# Substitutions in a minibinder against an Actinomycetota phosphatase-domain protein

The target, a phosphotyrosine protein phosphatase I domain-containing protein from Actinomycetota: MNIVVVCTGNVARSVMLGYMLITLGEASGQDWRVRTGGTHAIEGSAMSSRTRTALETIEELAGHHFNAHRSHQIDDDDVAWADVVVAVEAAHVHFLRRHFAPATPKVVQLHQFVRFAALDGSLNDQLAGLAMIEPDAAFDIVDPAGADQEFYNACALELWELAQVFALLVGEETD

The starting binder, 78 residues long: LKPGEKLLPPVTVYGPENKAYVIRAIEANVDGKQKVSLFLYLKDADGKVADEPVLALENQPTKDYRKIFKEVLRDVRQ

A model of the two together, with the target as the first chain:
């Protein structure tokens, strides 16, 4: 399964969720590939230092090369490659639908997916059910940019909880 | 936690009318077999988690965790 994770700058929220989904996929024997991007990213930036510190508080994420991350502006190749595009805000869903209209059926808001995705069936069944739900700012993950380290840590913990439910909802049974 | 038990990261899940719950899970080795126990708690509007679970599924085979998690989530959503 090819997963693209999107936030605004690709230096905080989408980086956090990206590493979380890599970890959870590996831990559960899933064949997942993960890319991350931003709606308004500067190409080639390292993750923010407070993002890295927040990720380091989560023991299950140990062993990743956080210094390897470089920010990326979401593009046509990413959305074509994806089986699902996971945004963290309603505004990101609107951006992706406007700039990549053919990808609309596979773009989801993370918290809405976790809350409302079907428990049975395929990813395509889950996406079809969610296509009837409008993106909603009440389900946004708040941008930690400009806040202190405690806010970044809280953002990472919120994403970590949502990532675990997402992984259980989309994961396949393995032996 | 008792020796040999591992607490999995807790998660918040939601039912109708935005009612919140917390799922806690404990992995343990019981008589040489890897087991998981899952506990469901009410979470109030202030984010306080209840002291006692409203549902407990104890000492299930760890391989069934995803299945029992979905069963509990199905009940929460009803």
């Amino acid at each position: 399964m090819n997963i693209v994770v999107v936030c605004t700058g690709n230096v905080a929220r989408s980086v956090m969720l990206g590493y979380m989904l890599i970890t959870l996929g590996e831990a559960s024997g899933q064949d997942w590939r993960v890319r991350t991007g931003g709606t308004h990213a500067i190409e080639g930036s390292a993750m923010s230092s407070r993002t890295r510190t927040a990720l380091e508080t989560i023991e299950e994420l140990a062993g990743h090369h956080f210094n390897a991350h470089r920010s990326h502006q979401i593009d046509d190749d990413d959305v074509a490659w994806a089986d699902v595009v996971v945004a963290v805000e309603a505004a990101h869903v609107h951006f992706l639908r406007r700039h990549f209209a053919p990808a609309t059926p596979k773009v989801v808001q993370l918290h809405q997916f976790v809350r409302f995705a079907a428990l049975d069936g395929s990813l395509n069944d889950q996406l079809a059910g969610l296509a009837m739900i409008e993106p909603d700012a009440a389900f946004d993950i708040v941008d930690p940019a400009g806040a202190d380290q405690e806010f970044y840590n809280a953002c990472a913990l919120e994403l970590w909880e949502l990532a675990q439910v997402f992984a259980l909802l989309v994961g396949e049974e393995t032996d | 936690l008792k020796p040999g038990e591992k607490l999995l990261p807790p998660v918040t899940v939601y039912g109708p009318e935005n009612k919140a719950y917390v799922i806690r899970a404990i992995e343990a080795n019981v008589d040489g077999k890897q087991k998981v126990s899952l506990f469901l708690y009410l979470k109030d509007a202030d984010g306080k988690v209840a002291d006692e679970p409203v549902l407990a599924l104890e000492n299930q085979p760890t391989k069934d965790y995803r299945k029992i998690f979905k069963e509990v989530l199905r009940d929460v959503r009803q």

The site lay along the target's last helix, around E161 to L169, and the neighbouring stretch from V114 to D120. The binder faced it with its helix and first two strands. All structures and binding outcomes here were computed, and none was measured. Each design was built from the best design so far and compared with it.

## V11H and F69V

The binder's V11, on the first strand, touched the target's E161, Q164 and V165, while its helix residue F69 rested on V165 and L168. With both replaced, the design came out far behind in the prediction. H11 lost Q164 and V69 lost V165. Either a more polar strand residue or a smaller helix residue could have spoiled the fit around V165.

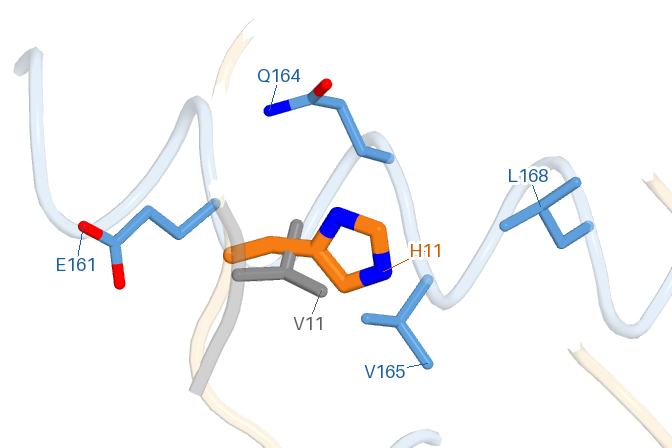
V11H beside the target's E161, Q164, V165 and L168, with the old side chain gray, the new one orange and target residues blue. Only one of the repeated predictions is pictured each time, with dashes for its possible hydrogen bonds; a bond that most other predictions lack is treated as absent in the text.

## V11Q

This substitution changed only V11, the binder's contact with the target's E161, Q164 and V165. The modelled interaction got weaker. Q11 kept just V165, suggesting that a flexible polar amide suited this partly nonpolar surface less well than valine.

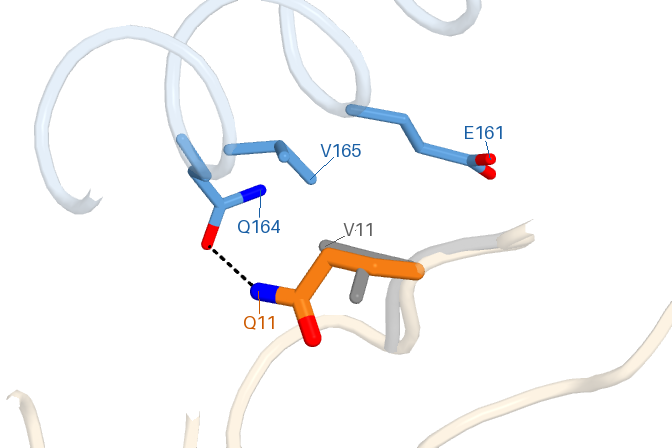
V11Q with the target's E161, Q164 and V165.

## F69I and K70L

Next to F69 and its hold on the target's V165 and L168, the binder's K70 hydrogen-bonded to the target backbone at L119. Replacing both made the modelled interaction much weaker. I69 reached only L168, and L70, whose side chain cannot hydrogen-bond, merely grazed the target. The binder's R74 also lost its salt bridge to D120. The two substitutions' effects could not be separated.

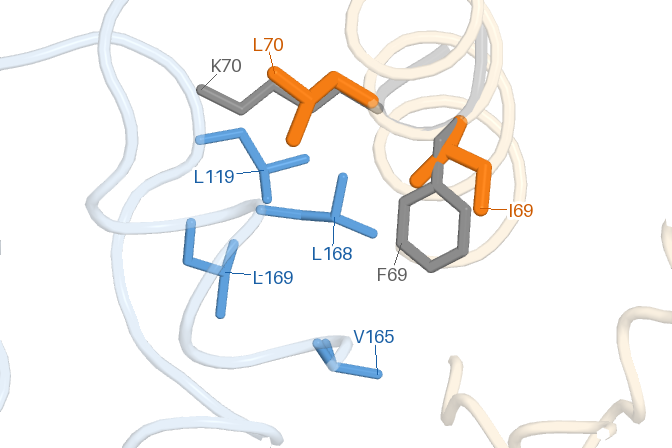
F69I and K70L with the target's L119, V165, L168 and L169.

## R66E

From the binder's helix, R66 hydrogen-bonded to the target backbone at L168 and G171 and formed a salt bridge with E173. Glutamate fell far behind in the prediction, retaining only a contact with L168. It could not donate those hydrogen bonds, and its charge was probably unwelcome near the target's acidic tail.

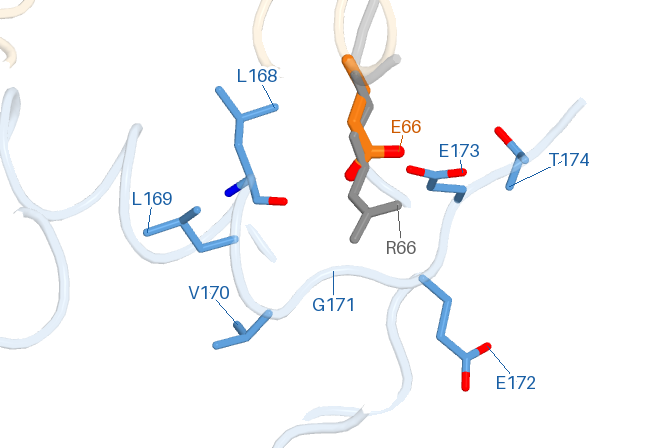
R66E beside the target's L168 to T174, including G171 and E173.

## L73I

The binder's L73 lay against the target's L119. Isoleucine left the prediction about level and was not kept. It touched the same leucine, so this hydrophobic contact apparently tolerated different branching.

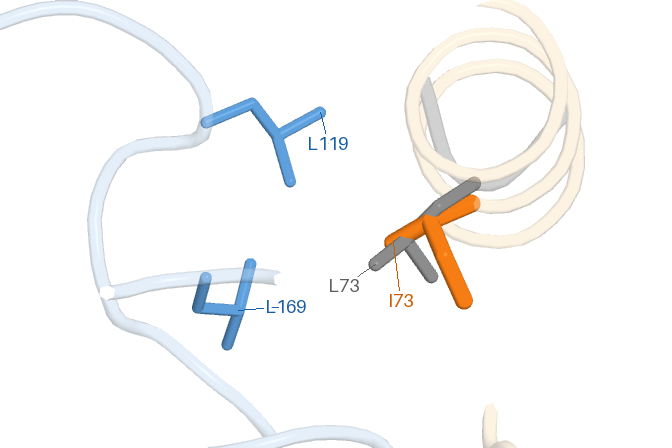
L73I with the target's L119 and L169.

## K67I and L73K

On the binder's helix, K67 only brushed the target's E173, whereas L73 leaned on L119. The double substitution came out far behind in the prediction. The binder could not be placed reliably, leaving its new contacts unknown. A charge against the target's leucine is a plausible cause, though K67I may have contributed.

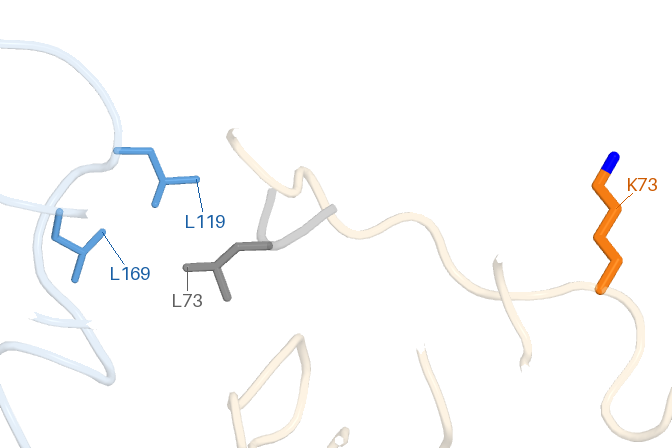
L73K laid onto the earlier design's pose, with the target's L119 and L169.

## N18E

N18, on the binder's second strand, hydrogen-bonded to the target's R115. With glutamate the modelled interaction was essentially unchanged, and asparagine stayed. E18 formed a salt bridge with R115, perhaps gaining little because charged groups give up favorable contact with water when they pair.

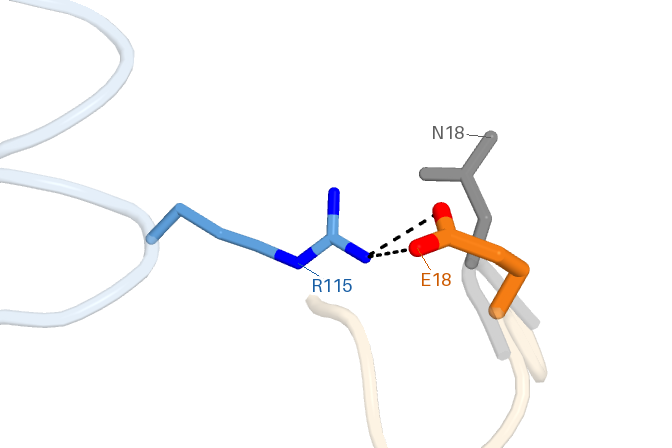
N18E with the target's R115.

## P9N

The binder's first-strand P9 sat against the target's W160 and Q164. Asparagine made little difference to the prediction and was not adopted. N9 hydrogen-bonded to the target's E60 instead, while V11 lost touch with E161, so gains and losses may have cancelled.

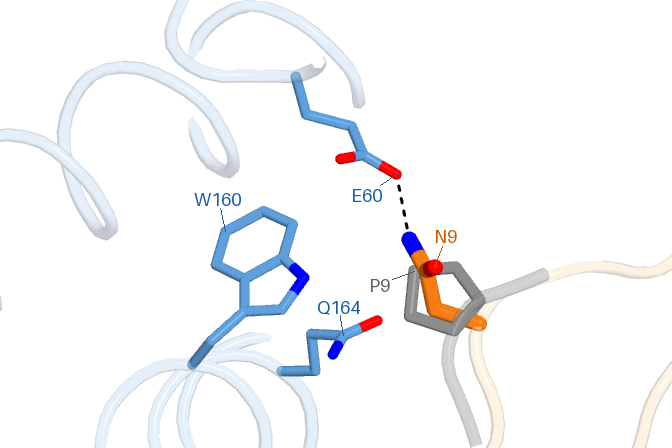
P9N with the target's E60, W160 and Q164.

## R74Y

The binder's helix residue R74 touched the target's L119 and paired with D120. The tyrosine design finished roughly even in the prediction and was set aside. Y74 kept the L119 contact without the salt bridge, suggesting that this charge pair was dispensable.

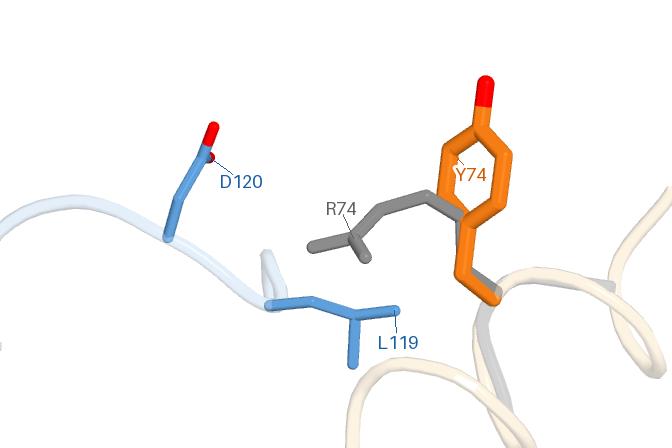
R74Y with the target's L119 and D120.

## R77Y

Near the end of the binder's helix, R77 hydrogen-bonded to the target backbone at V114, R115 and A117 and touched L119. Tyrosine weakened the modelled interaction. Y77 lay against R115 and L119 but kept only the bond to V114, and the binder's P9, V11 and Y14 also lost contacts. A lone hydroxyl probably could not replace arginine's spread of hydrogen-bond donors.

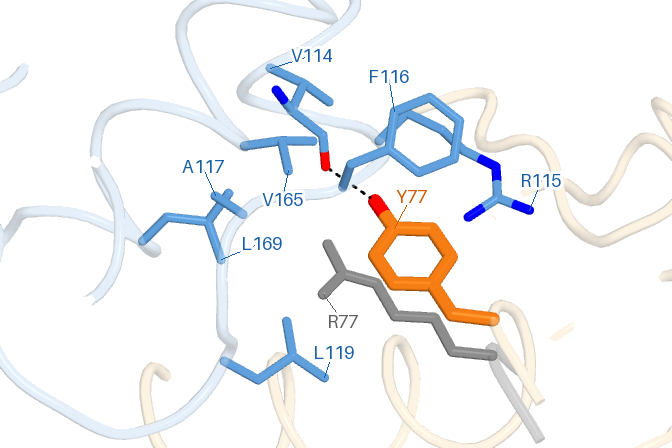
R77Y with target residues including V114, R115, A117 and L119.

## P10E and F39Y

The binder's P10 scarcely reached the target's E161, and F39, on the third strand, had no consistent contact with the target. Changing both left the modelled interaction much as it was, and neither substitution was retained. E10 and Y39 stayed similarly uninvolved, which likely explains the result.

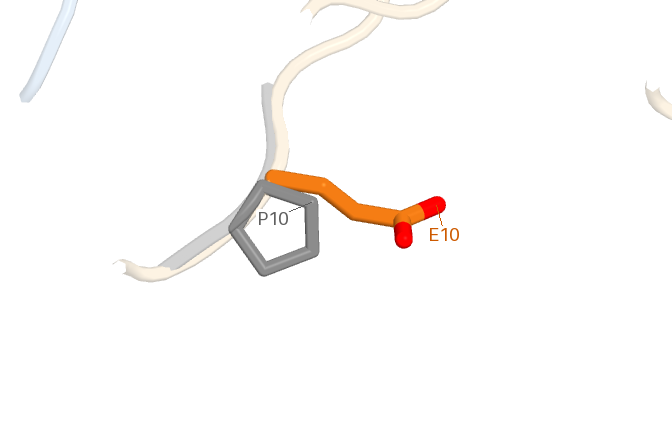
P10E, with no target residue near enough to be drawn.

## Y14L and R77M

The binder's first-strand Y14 rested on the target's R115, and R77 bonded to the backbone from V114 to A117. This pair of substitutions landed far behind in the prediction. L14 only skimmed H111 and R115, while M77 touched R115 without any side-chain hydrogen bonds. A new backbone bond from the binder's G15 to R115 evidently did not compensate. The result agreed with R77Y, but losing the Y14 ring may also have mattered.

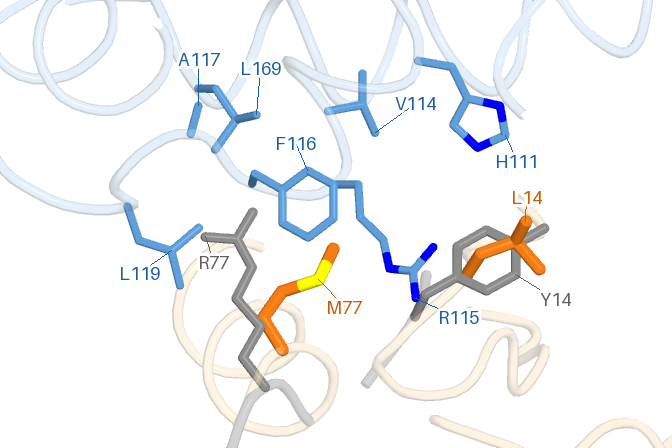
Y14L and R77M with target residues including H111, V114, R115, A117 and L119.

## F69L

Here the binder's F69, spanning the target's V165 and L168, was changed alone. The modelled interaction became much weaker. L69 lost V165, as valine and isoleucine had, and the binder's V11 and Y65 lost contacts too. Hydrophobicity alone seemed insufficient: the ring's reach probably helped seat both helix and strand.

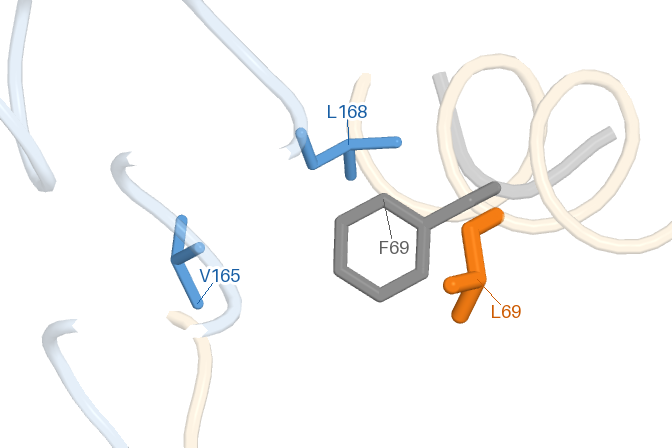
F69L with the target's V165 and L168.

## P9L and N18D

These substitutions replaced the binder's P9, against the target's W160 and Q164, and N18, hydrogen-bonded to R115. The design came out ahead in the prediction and became the best design so far, carrying both forward. L9 touched Q164, D18 formed a salt bridge with R115, and the binder's K70 settled against L119. Neither substitution was tested alone, and since N18E had made a similar bridge without benefit, charge pairing cannot simply take the credit.

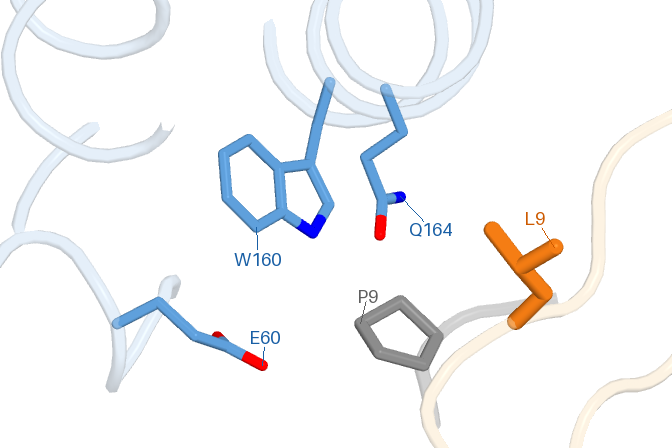
P9L with the target's E60, W160 and Q164.

## K70R

In the updated binder, K70 hydrogen-bonded to the target backbone at L119 and touched L119 and L169. Arginine came out behind in the prediction, so lysine stayed. R70 left L119 and bonded to the backbone of L168, L169 and G171. Despite its added hydrogen bonds, it may have given up a more useful link to the L119 loop.

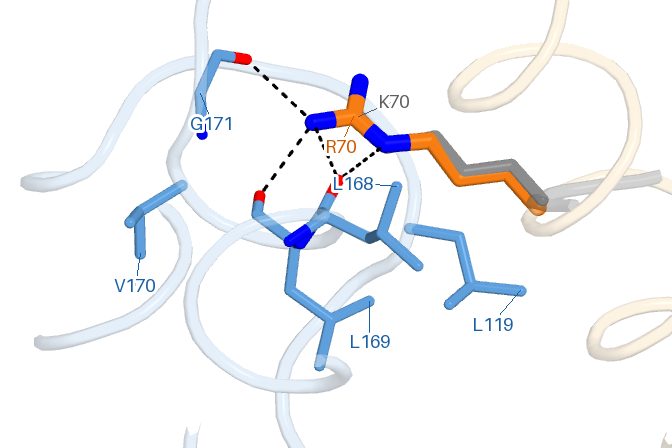
K70R with target residues including L119, L168, L169 and G171.

## V11F

The binder's V11 now touched the target's E161 and V165. With phenylalanine the modelled interaction got stronger, making this the best design so far. F11 kept those contacts and extended to V114 and L162. The binder's K6 gained a salt bridge to the target's E60 and its L8 a backbone hydrogen bond to Q164, although R77 lost its bond to V114. A large nonpolar ring probably filled space that valine left open, without the polarity of glutamine or histidine.

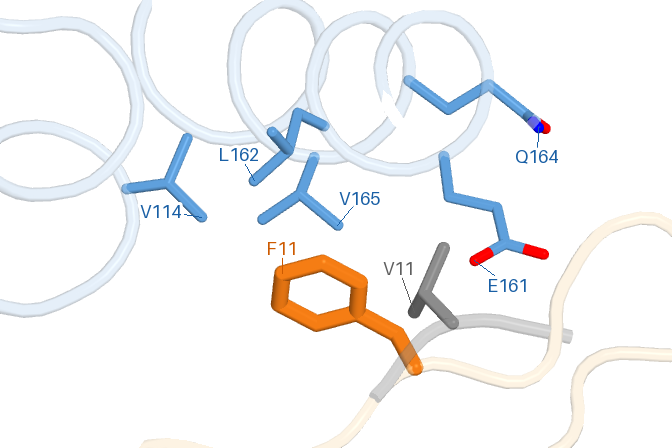
V11F with the target's V114, E161, L162, Q164 and V165.

## R66N and K70L

The binder's R66 bonded to the target backbone at L168 and G171, and K70 to that of L119. Replacing them together made the modelled interaction much weaker, and the design was dropped. N66 only touched L168, while L70 hardly met the target. The lost backbone bonds were a likely cause, though each substitution's share was unclear.

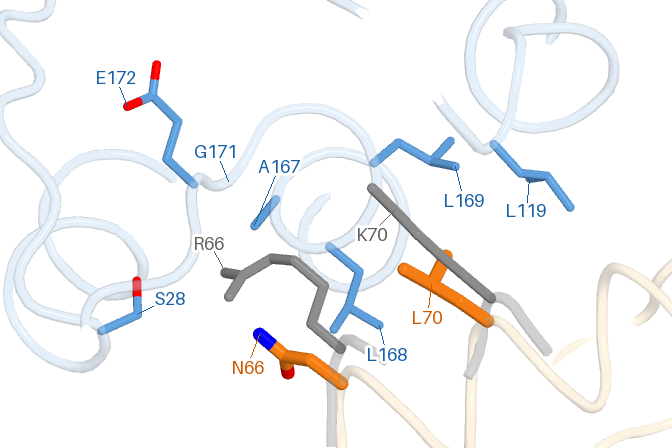
R66N and K70L with target residues including L119, L168, L169 and G171.

## The resulting design

The best design overall carried P9L, V11F and N18D. It came out far ahead of the starting binder in the prediction, with a confidently modelled interface.

Its sequence: LKPGEKLLLPFTVYGPEDKAYVIRAIEANVDGKQKVSLFLYLKDADGKVADEPVLALENQPTKDYRKIFKEVLRDVRQ

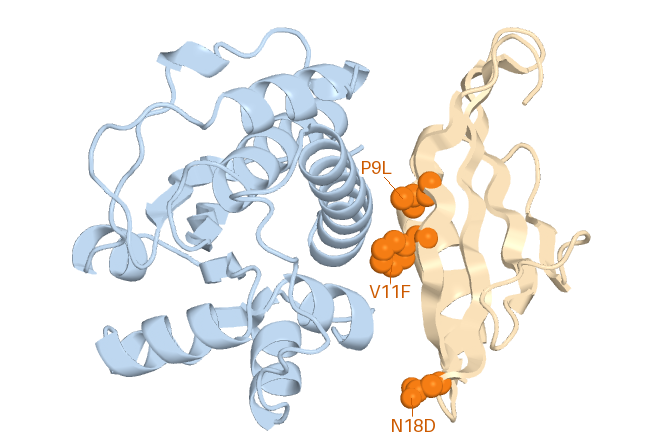
The whole final complex, with the target pale blue, the binder pale orange and side chains that differ from the start as orange spheres.

## What this target wants from a binder

The predictions favored phenylalanine at binder positions 11 and 69, covering the target's nonpolar surface around V114, L162, V165 and L168. They disfavored glutamine at 11 and smaller aliphatic residues at 69. Leucine and isoleucine served equally at 73, against the target's L119.

Around that patch, the predictions favored long, basic side chains that donate hydrogen bonds to the target backbone: R66 at L168 and G171, K70 at L119, and R77 at R115 and A117. Every design that replaced one fell behind, even with the conservative K70R. Acid at 66 was especially costly in the prediction.

L9 and D18 were favored as a pair, while positions 10, 39 and 74 tolerated the changes tried. An added salt bridge or hydrogen bond did not by itself ensure stronger predicted binding, so the predictions favor filling the nonpolar patch while preserving the basic residues around it.